Mutating an antibody against a DUF2249 protein

The target, a DUF2249 domain-containing protein from Campylobacterota: MNILRKKDSEKIPKIPKERIDLPGATLPFFKYEEEGLTCFEFNSTKSDPPIPMVNAMRGLELIKRPEDRLVMQNMQEPMGLYPKIAETFEWEVTVLENSDMQIVFKLK

The starting antibody Fv: VH: EVQLVESGGGLVQPGGSLRLSCAASGFTISDYAIHWVRQAPGKGLEWVGALDTDGNTLYNSNLKSRFTISRDTSKNTVYLQMNSLRAEDTAVYYCARKSRYRGDNGLQYWGQGTLVTVSS VL: DIQMTQSPSSLSASVGDRVTITCRASESVGNLLSWYQQKPGKAPKLLIYNANKLASGVPSRFSGSGSGTDFTLTISSLQPEDFATYYCKQQNMAPITFGQGTKVEIK

Folding the sequences together gives this model.
Amino acid sequence: MNILRKKDSEKIPKIPKERIDLPGATLPFFKYEEEGLTCFEFNSTKSDPPIPMVNAMRGLELIKRPEDRLVMQNMQEPMGLYPKIAETFEWEVTVLENSDMQIVFKLK
Amino acid sequence: EVQLVESGGGLVQPGGSLRLSCAASGFTISDYAIHWVRQAPGKGLEWVGALDTDGNTLYNSNLKSRFTISRDTSKNTVYLQMNSLRAEDTAVYYCARKSRYRGDNGLQYWGQGTLVTVSS
Amino acid sequence: DIQMTQSPSSLSASVGDRVTITCRASESVGNLLSWYQQKPGKAPKLLIYNANKLASGVPSRFSGSGSGTDFTLTISSLQPEDFATYYCKQQNMAPITFGQGTKVEIK
């Protein structure tokens, strides 16, 4: 999933996503560079709670620099996550065509 | 009809092992998350762990390393392997399946339970 | 672990009464809370999922409300078959945890 607008991404060759091993995670994580951002991505759209939370919490530990992004795809907004992280992180939500959500987290 | 039938419970001595089975009918086990939940006699409910549709497992960390959840899709059965059993593991063990709706956090179908008694 | 505390632990009520049971989480669980009914010797039965959504086949006298840390199960007009123990369950964080239960008894 490209976190930028689709038409902008069509002019830039897609970089292959690197599968990374992340102890404590229960879903695959992928790393890639996109327009100056370092992105870590996982997809929990086929998982039930608390699996999205386990993986989101683990993924947020990777976000150390202003250019780091955690990209989460999920069936719904992770409303139980937001109060736990709002002092450190901010996020943007995009509703996908299939009604799944993309949430992109970054440092405040 | 969706059904879950637990079996394999019984009397076991402390330190022993036991494997419980959850035989499913009316649905394919790899299409739904399956949970194990236990209830000590006269007590409340305690979550043991879950197996998701992709085969990923998640466990109650308070029970970690002693219990393992697996499945055999050819037999449409989920298993709970319990090792190093203790008296506090005495409980009725239920398997439960989530509903078919996406985003649902409910455990809609439950088996009848199987009793595990850990005693000398 | 997220502790789920139900209130009251037990109550006595008559047929026709409005019954309210509360569940409080030690930290936010969003809307990832469900309610179960259990009768002696039987498996739990799902009543409410995602805090306020009625499960299939459950009578409309049952309703759920709340989000975050404070949740309520309401039975608008208690029926003879509603005498049971009720549990809430959070599914926001592992381990999944249940409340200690609320026993609803006949007066």

The site combines target loops (T26, L27, T45, D48, P49, P50, M75, Q76), helical residues (I51, M53, V54, M79, G80, P83, K84) and D100 on a strand. HC and LC mark the antibody's heavy and light chains, each numbered sequentially, and residues without a prefix are the target's. All structures and binding effects described here are computed predictions, not measurements.

At the start, HC L58, LC L32, LC Q91 and LC I96 surround the proline pair P49 and P50. Salt bridges join HC K98 to D48, HC R102 to D100 and LC E27 to K84. Each round mutates the working design, the best so far, and is judged against it.

Round 1 tries HC L58E + LC A94G, and predicted affinity falls sharply. HC L58, in CDR-H2, lay against P50 and V54, which LC A94 in CDR-L3 also grazed. The mutant cannot be placed reliably on the target. A charge beside these nonpolar residues could be costly, as could a more flexible loop, but the effects cannot be separated.

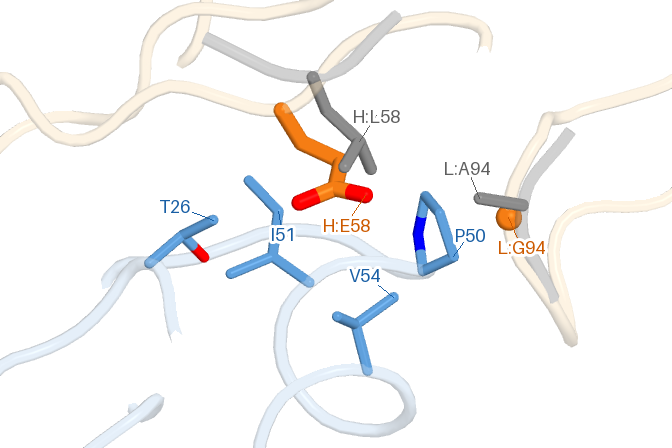
HC L58E + LC A94G near T26, P50, I51 and V54, with old side chains gray, new ones orange and target residues blue. These views use one predicted model apiece and draw its polar contacts as dashes; the text goes by what most predictions agree on, which may be fewer bonds.

In round 2, HC G103L outperforms the working design in silico. This CDR-H3 glycine only skimmed M75 and Q76, whereas leucine packs against both, probably burying surface that glycine left open. CDR-H2 also engages more: HC D52 hydrogen-bonds to S47, HC D54 meets K46 and HC L58 reaches I51. The leucine is carried forward.

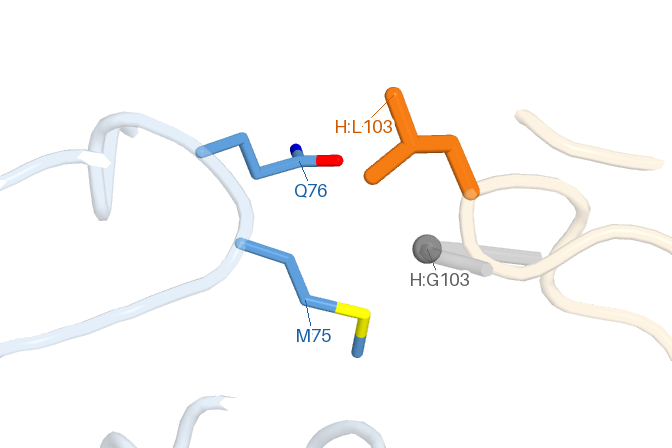
HC G103L beside M75 and Q76.

Round 3 brings HC D52N + HC N56T, which is predicted to be tolerated, with no clear gain. In CDR-H2, HC N52 still rests on I51 but lacks the hydrogen bond to S47, and HC T56 brushes only T26. The loop also loses its hold on K46, and HC L58 leaves I51. These contacts seem dispensable. The working design stays.

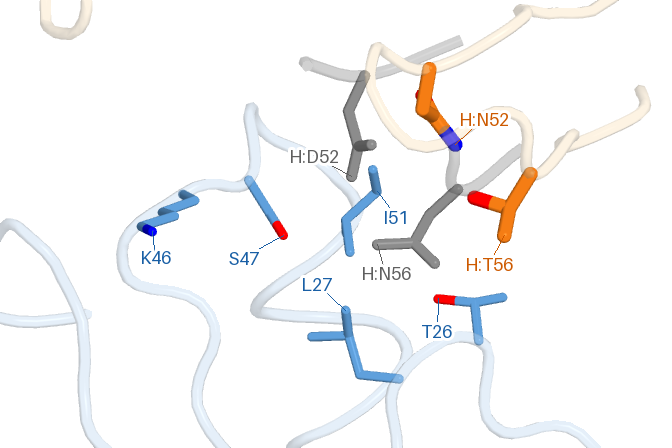
HC D52N + HC N56T with T26, L27, K46, S47 and I51.

LC E27L, in round 4, is expected to hurt. The CDR-L1 glutamate formed a salt bridge with K84, while leucine hardly reaches that lysine. With nothing else mutated, the lost charge pairing is the likely cause, and the glutamate is kept.

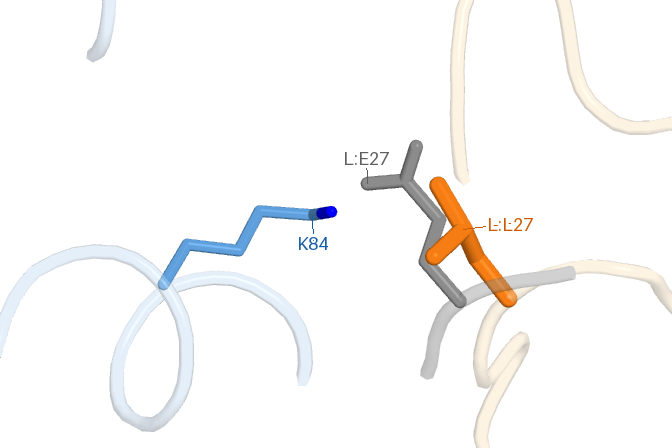
LC E27L next to K84.

Round 5 tests HC D52L, and predicted affinity is essentially unchanged. Leucine gives up the S47 hydrogen bond, keeps I51 and adds T26, whose backbone now bonds to HC N56. The CDR-H2 contacts with K46 disappear, as does the salt bridge from HC K98 to D48. Nonpolar packing may be offsetting the polar losses. The mutation is not adopted.

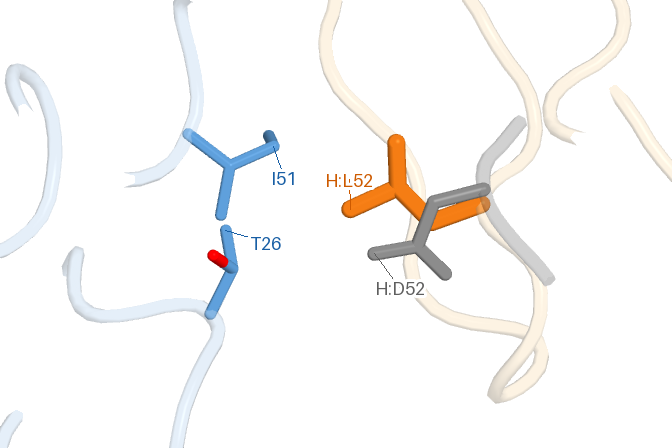
HC D52L near T26 and I51, with the old binder laid onto the new pose.

For round 6, HC R102Y + LC S28R is predicted to be severely damaging. The CDR-H3 arginine bonded to the T45 backbone, lay along M75 and paired with D100, while LC S28 in CDR-L1 made a backbone hydrogen bond to K84. No dependable pose emerges for the mutant. Tyrosine cannot supply the salt bridge, and a new arginine near K84 may be repelled, so either could be responsible.

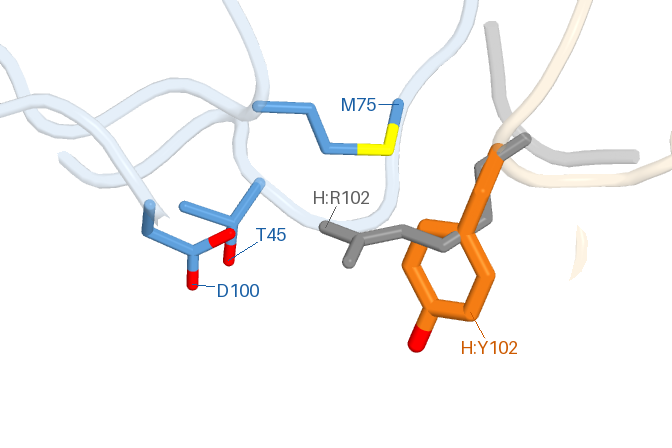
HC R102Y with T45, M75 and D100.

Round 7 makes LC N92Y, which underperforms badly in silico. The CDR-L3 asparagine sat against G80, and with tyrosine the complex has no trustworthy arrangement. A helical glycine lets a partner come close to the backbone, so a large ring may simply not fit there.

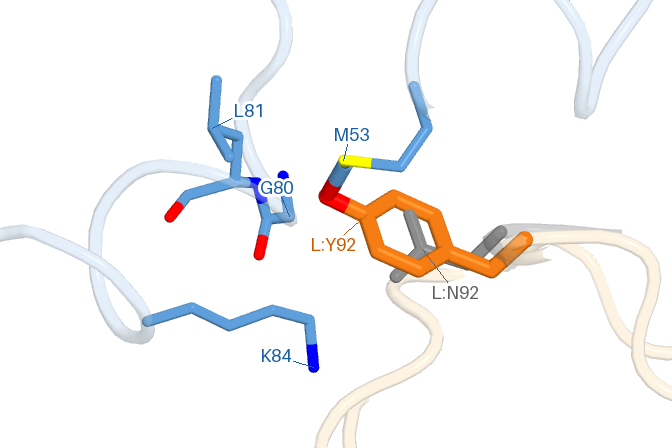
LC N92Y among M53, G80, L81 and K84.

With HC D54N + LC N92D in round 8, predicted affinity rises substantially. HC N54 in CDR-H2 loosens its contact with K46, and LC D92 only lightly touches P50, M53, G80 and K84. LC E27 now packs against K84, while the CDR-H2 hydrogen bonds to S47 and K46 are lost. These contacts do not explain so large a gain. An added negative charge near K84 may contribute, but neither mutation is tested alone. Both enter the working design.

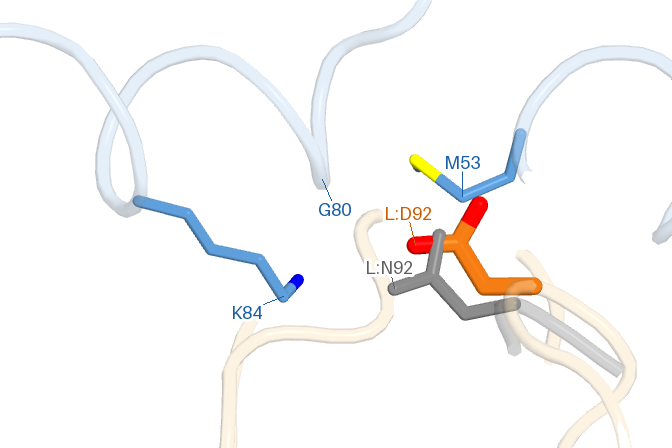
LC N92D with M53, G80 and K84.

Round 9 tries LC D92E, and the predicted effect is negative. Glutamate presses on M53 and G80, LC M93 gains M53, and LC E27 forms a salt bridge with K84. More contact is therefore no guarantee of improvement. Since the charge is unchanged, length probably matters, consistent with the tyrosine result. Aspartate stays.

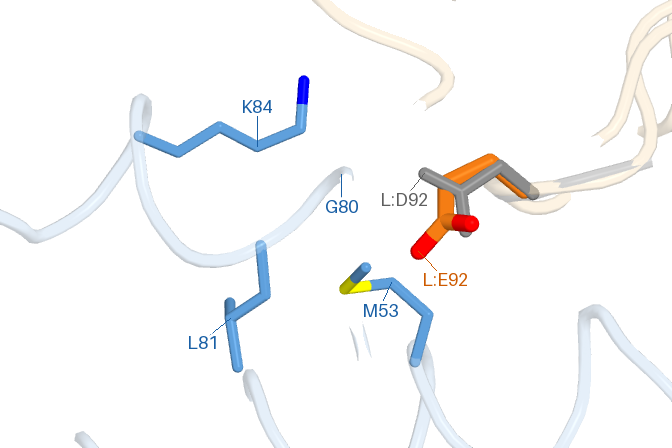
LC D92E among M53, G80, L81 and K84.

In round 10, HC D52E + LC E27A underperforms in silico. HC E52 keeps I51 and hydrogen-bonds to S47. LC A27 has no lasting contact with the target, and LC D92 pairs with K84 instead. Earlier results at these positions point toward the loss of LC E27, though this pair cannot prove it. Neither is kept.

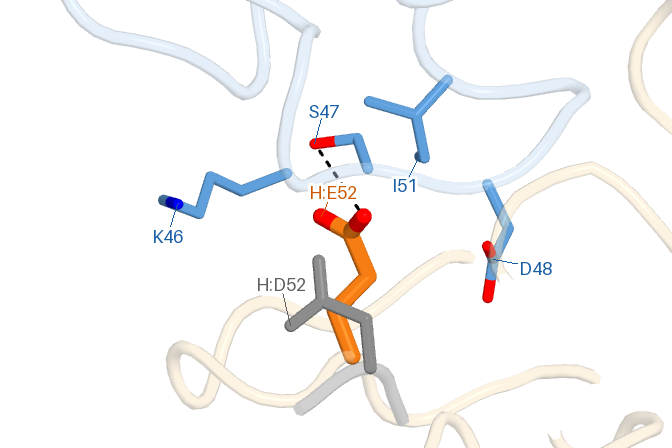
HC D52E with K46, S47, D48 and I51.

Round 11 combines LC S28G + LC A94E and is expected to hurt. Glycine preserves the hydrogen bond to K84, which needs only backbone. LC A94 had been resting on P50, but glutamate merely grazes P50 and V54, and HC K98 regains its salt bridge with D48. A carboxylate may suit this nonpolar patch poorly, or glycine may loosen CDR-L1. The working design stands.

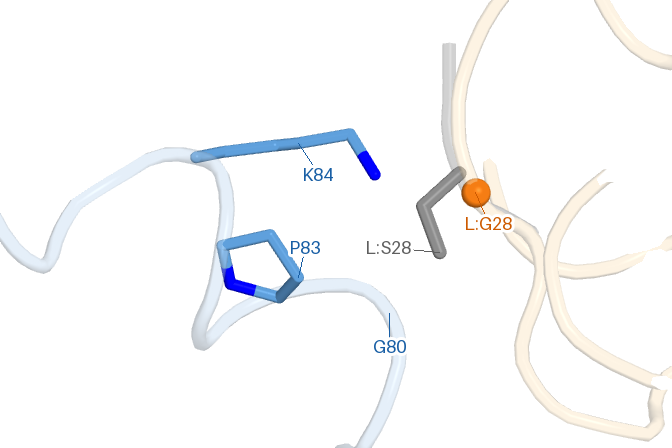
LC S28G near G80, P83 and K84.

HC A33M + LC Q91S, in round 12, is predicted to be advantageous. The CDR-H1 alanine only brushed D48, whereas methionine extends to I51. In CDR-L3, serine gives up glutamine's packing and hydrogen bond at P49. Around them, HC L58 returns to I51 and HC N56 bonds to the T26 backbone, while HC D52 leaves I51 and HC N105 leaves P49. Better hydrophobic cover of I51 is a plausible explanation, but the credit belongs to the pair, and both are carried forward.

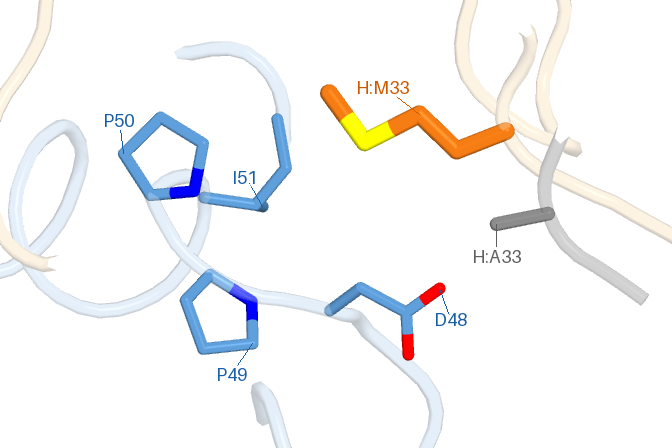
HC A33M with D48, P49, P50 and I51.

Round 13 introduces HC R102F + LC A94V, and predicted affinity falls. Phenylalanine lies against M75 and K46 but can make neither the hydrogen bond to T45 nor the salt bridge to D100. Valine adds V54 to the P50 contact. Losing arginine's polar links seems the likelier cost, although valine may share the blame. Both are discarded.

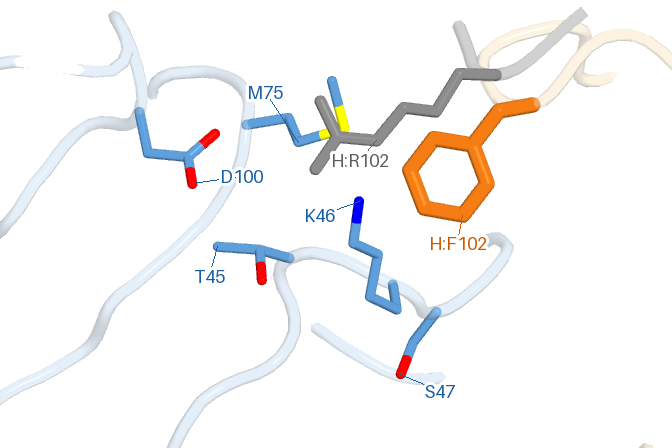
HC R102F with T45, K46, S47, M75 and D100.

The predicted effect of round 14, LC E27I + LC S28Q, is negative. Isoleucine still touches K84 but offers no opposite charge. LC Q28 lies on M79, and the backbone hydrogen bond to K84 is gone. Nonpolar contact apparently does not replace polar partners for this lysine, so the original residues remain.

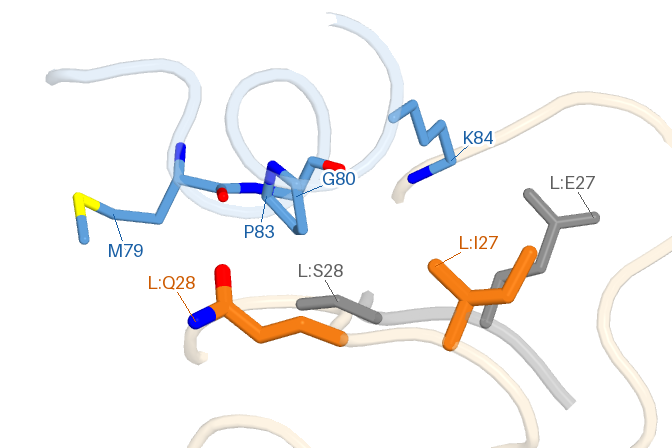
LC E27I + LC S28Q near M79, G80, P83 and K84.

In round 15, HC M33I + LC S91K is predicted to be damaging. The shorter, branched isoleucine sits on D48 instead of I51, and lysine packs against P49. Gains elsewhere, including HC L103 on Q76 and a salt bridge from LC D92 to K84, do not compensate. Lost reach to I51 or a charge crowded against proline could explain it. Methionine and serine stay.

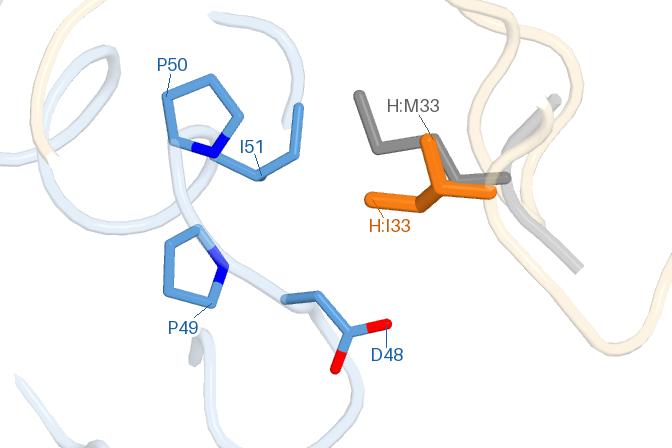
HC M33I with D48, P49, P50 and I51.

Round 16 tests LC N31T, and the predicted effect is neutral. The CDR-L1 asparagine had only glancing contact with Q76, and threonine has none that persists. This position appears peripheral, and the working design is unchanged.

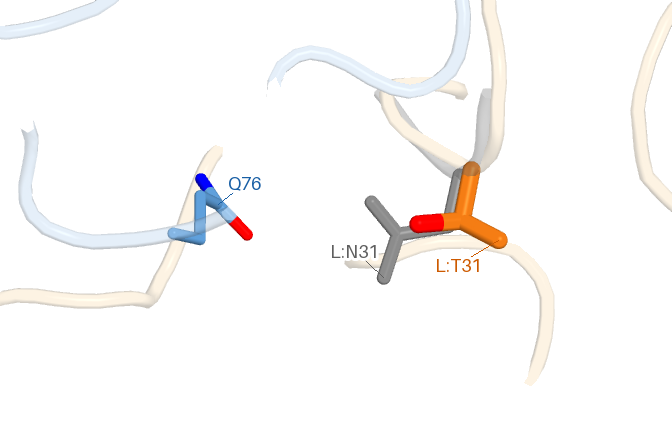
LC N31T beside Q76.

Round 17 makes HC K98H, which underperforms in silico. Both side chains rest on D48 from CDR-H3, but histidine is shorter and mostly uncharged at neutral pH. HC L103 gains Q76, while HC R102 loses its hydrogen bond to T45. Weaker attraction to D48 or a disturbed loop may be responsible, and lysine is retained.

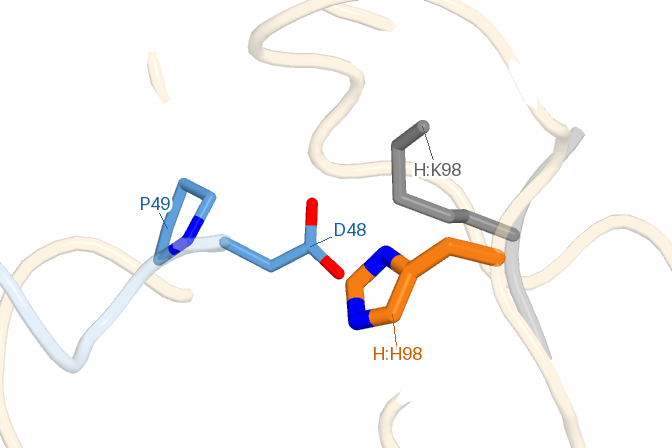
HC K98H near D48 and P49.

The best design overall comes from round 12 and carries HC A33M + HC D54N + HC G103L + LC Q91S + LC N92D. It far outperforms the start in silico, and its interface is predicted with confidence.

Its sequence: VH: EVQLVESGGGLVQPGGSLRLSCAASGFTISDYMIHWVRQAPGKGLEWVGALDTNGNTLYNSNLKSRFTISRDTSKNTVYLQMNSLRAEDTAVYYCARKSRYRLDNGLQYWGQGTLVTVSS VL: DIQMTQSPSSLSASVGDRVTITCRASESVGNLLSWYQQKPGKAPKLLIYNANKLASGVPSRFSGSGSGTDFTLTISSLQPEDFATYYCKQSDMAPITFGQGTKVEIK

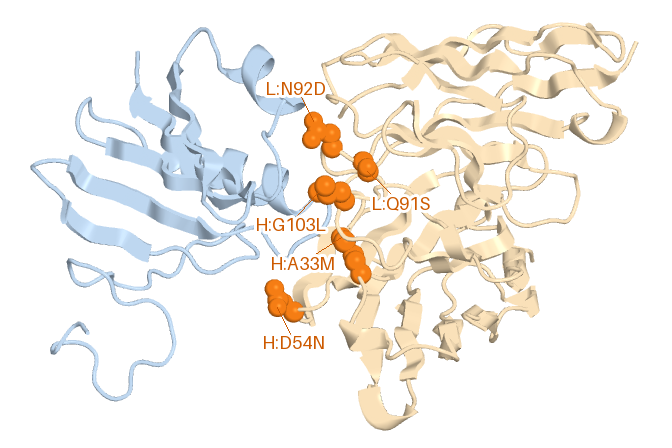
The final complex, with the target pale blue, the binder pale orange and side chains that differ from the start as orange spheres.

For this target, the predictions favor a nonpolar center with charged partners around it. P49, P50, I51 and V54 are covered by HC M33, HC L58, LC L32, LC A94 and LC I96, and M75 is better served by leucine than glycine at HC 103. Charges introduced at HC 58, LC 91 or LC 94 all fare poorly, though each came with a second mutation.

At the edges, the predictions favor lysine at HC 98 beside D48, and arginine over aromatics at HC 102 for T45 and D100, the latter again judged from paired mutations. K84 is best met by glutamate at LC 27, the backbone of LC 28, packing from LC M93 and a short side chain at LC 92, with aspartate in the best design. HC 52 and LC 31 allow some variation. The main things to avoid are bulk against G80 and exchanging the charged partners of K84, D48 or D100 for packing alone.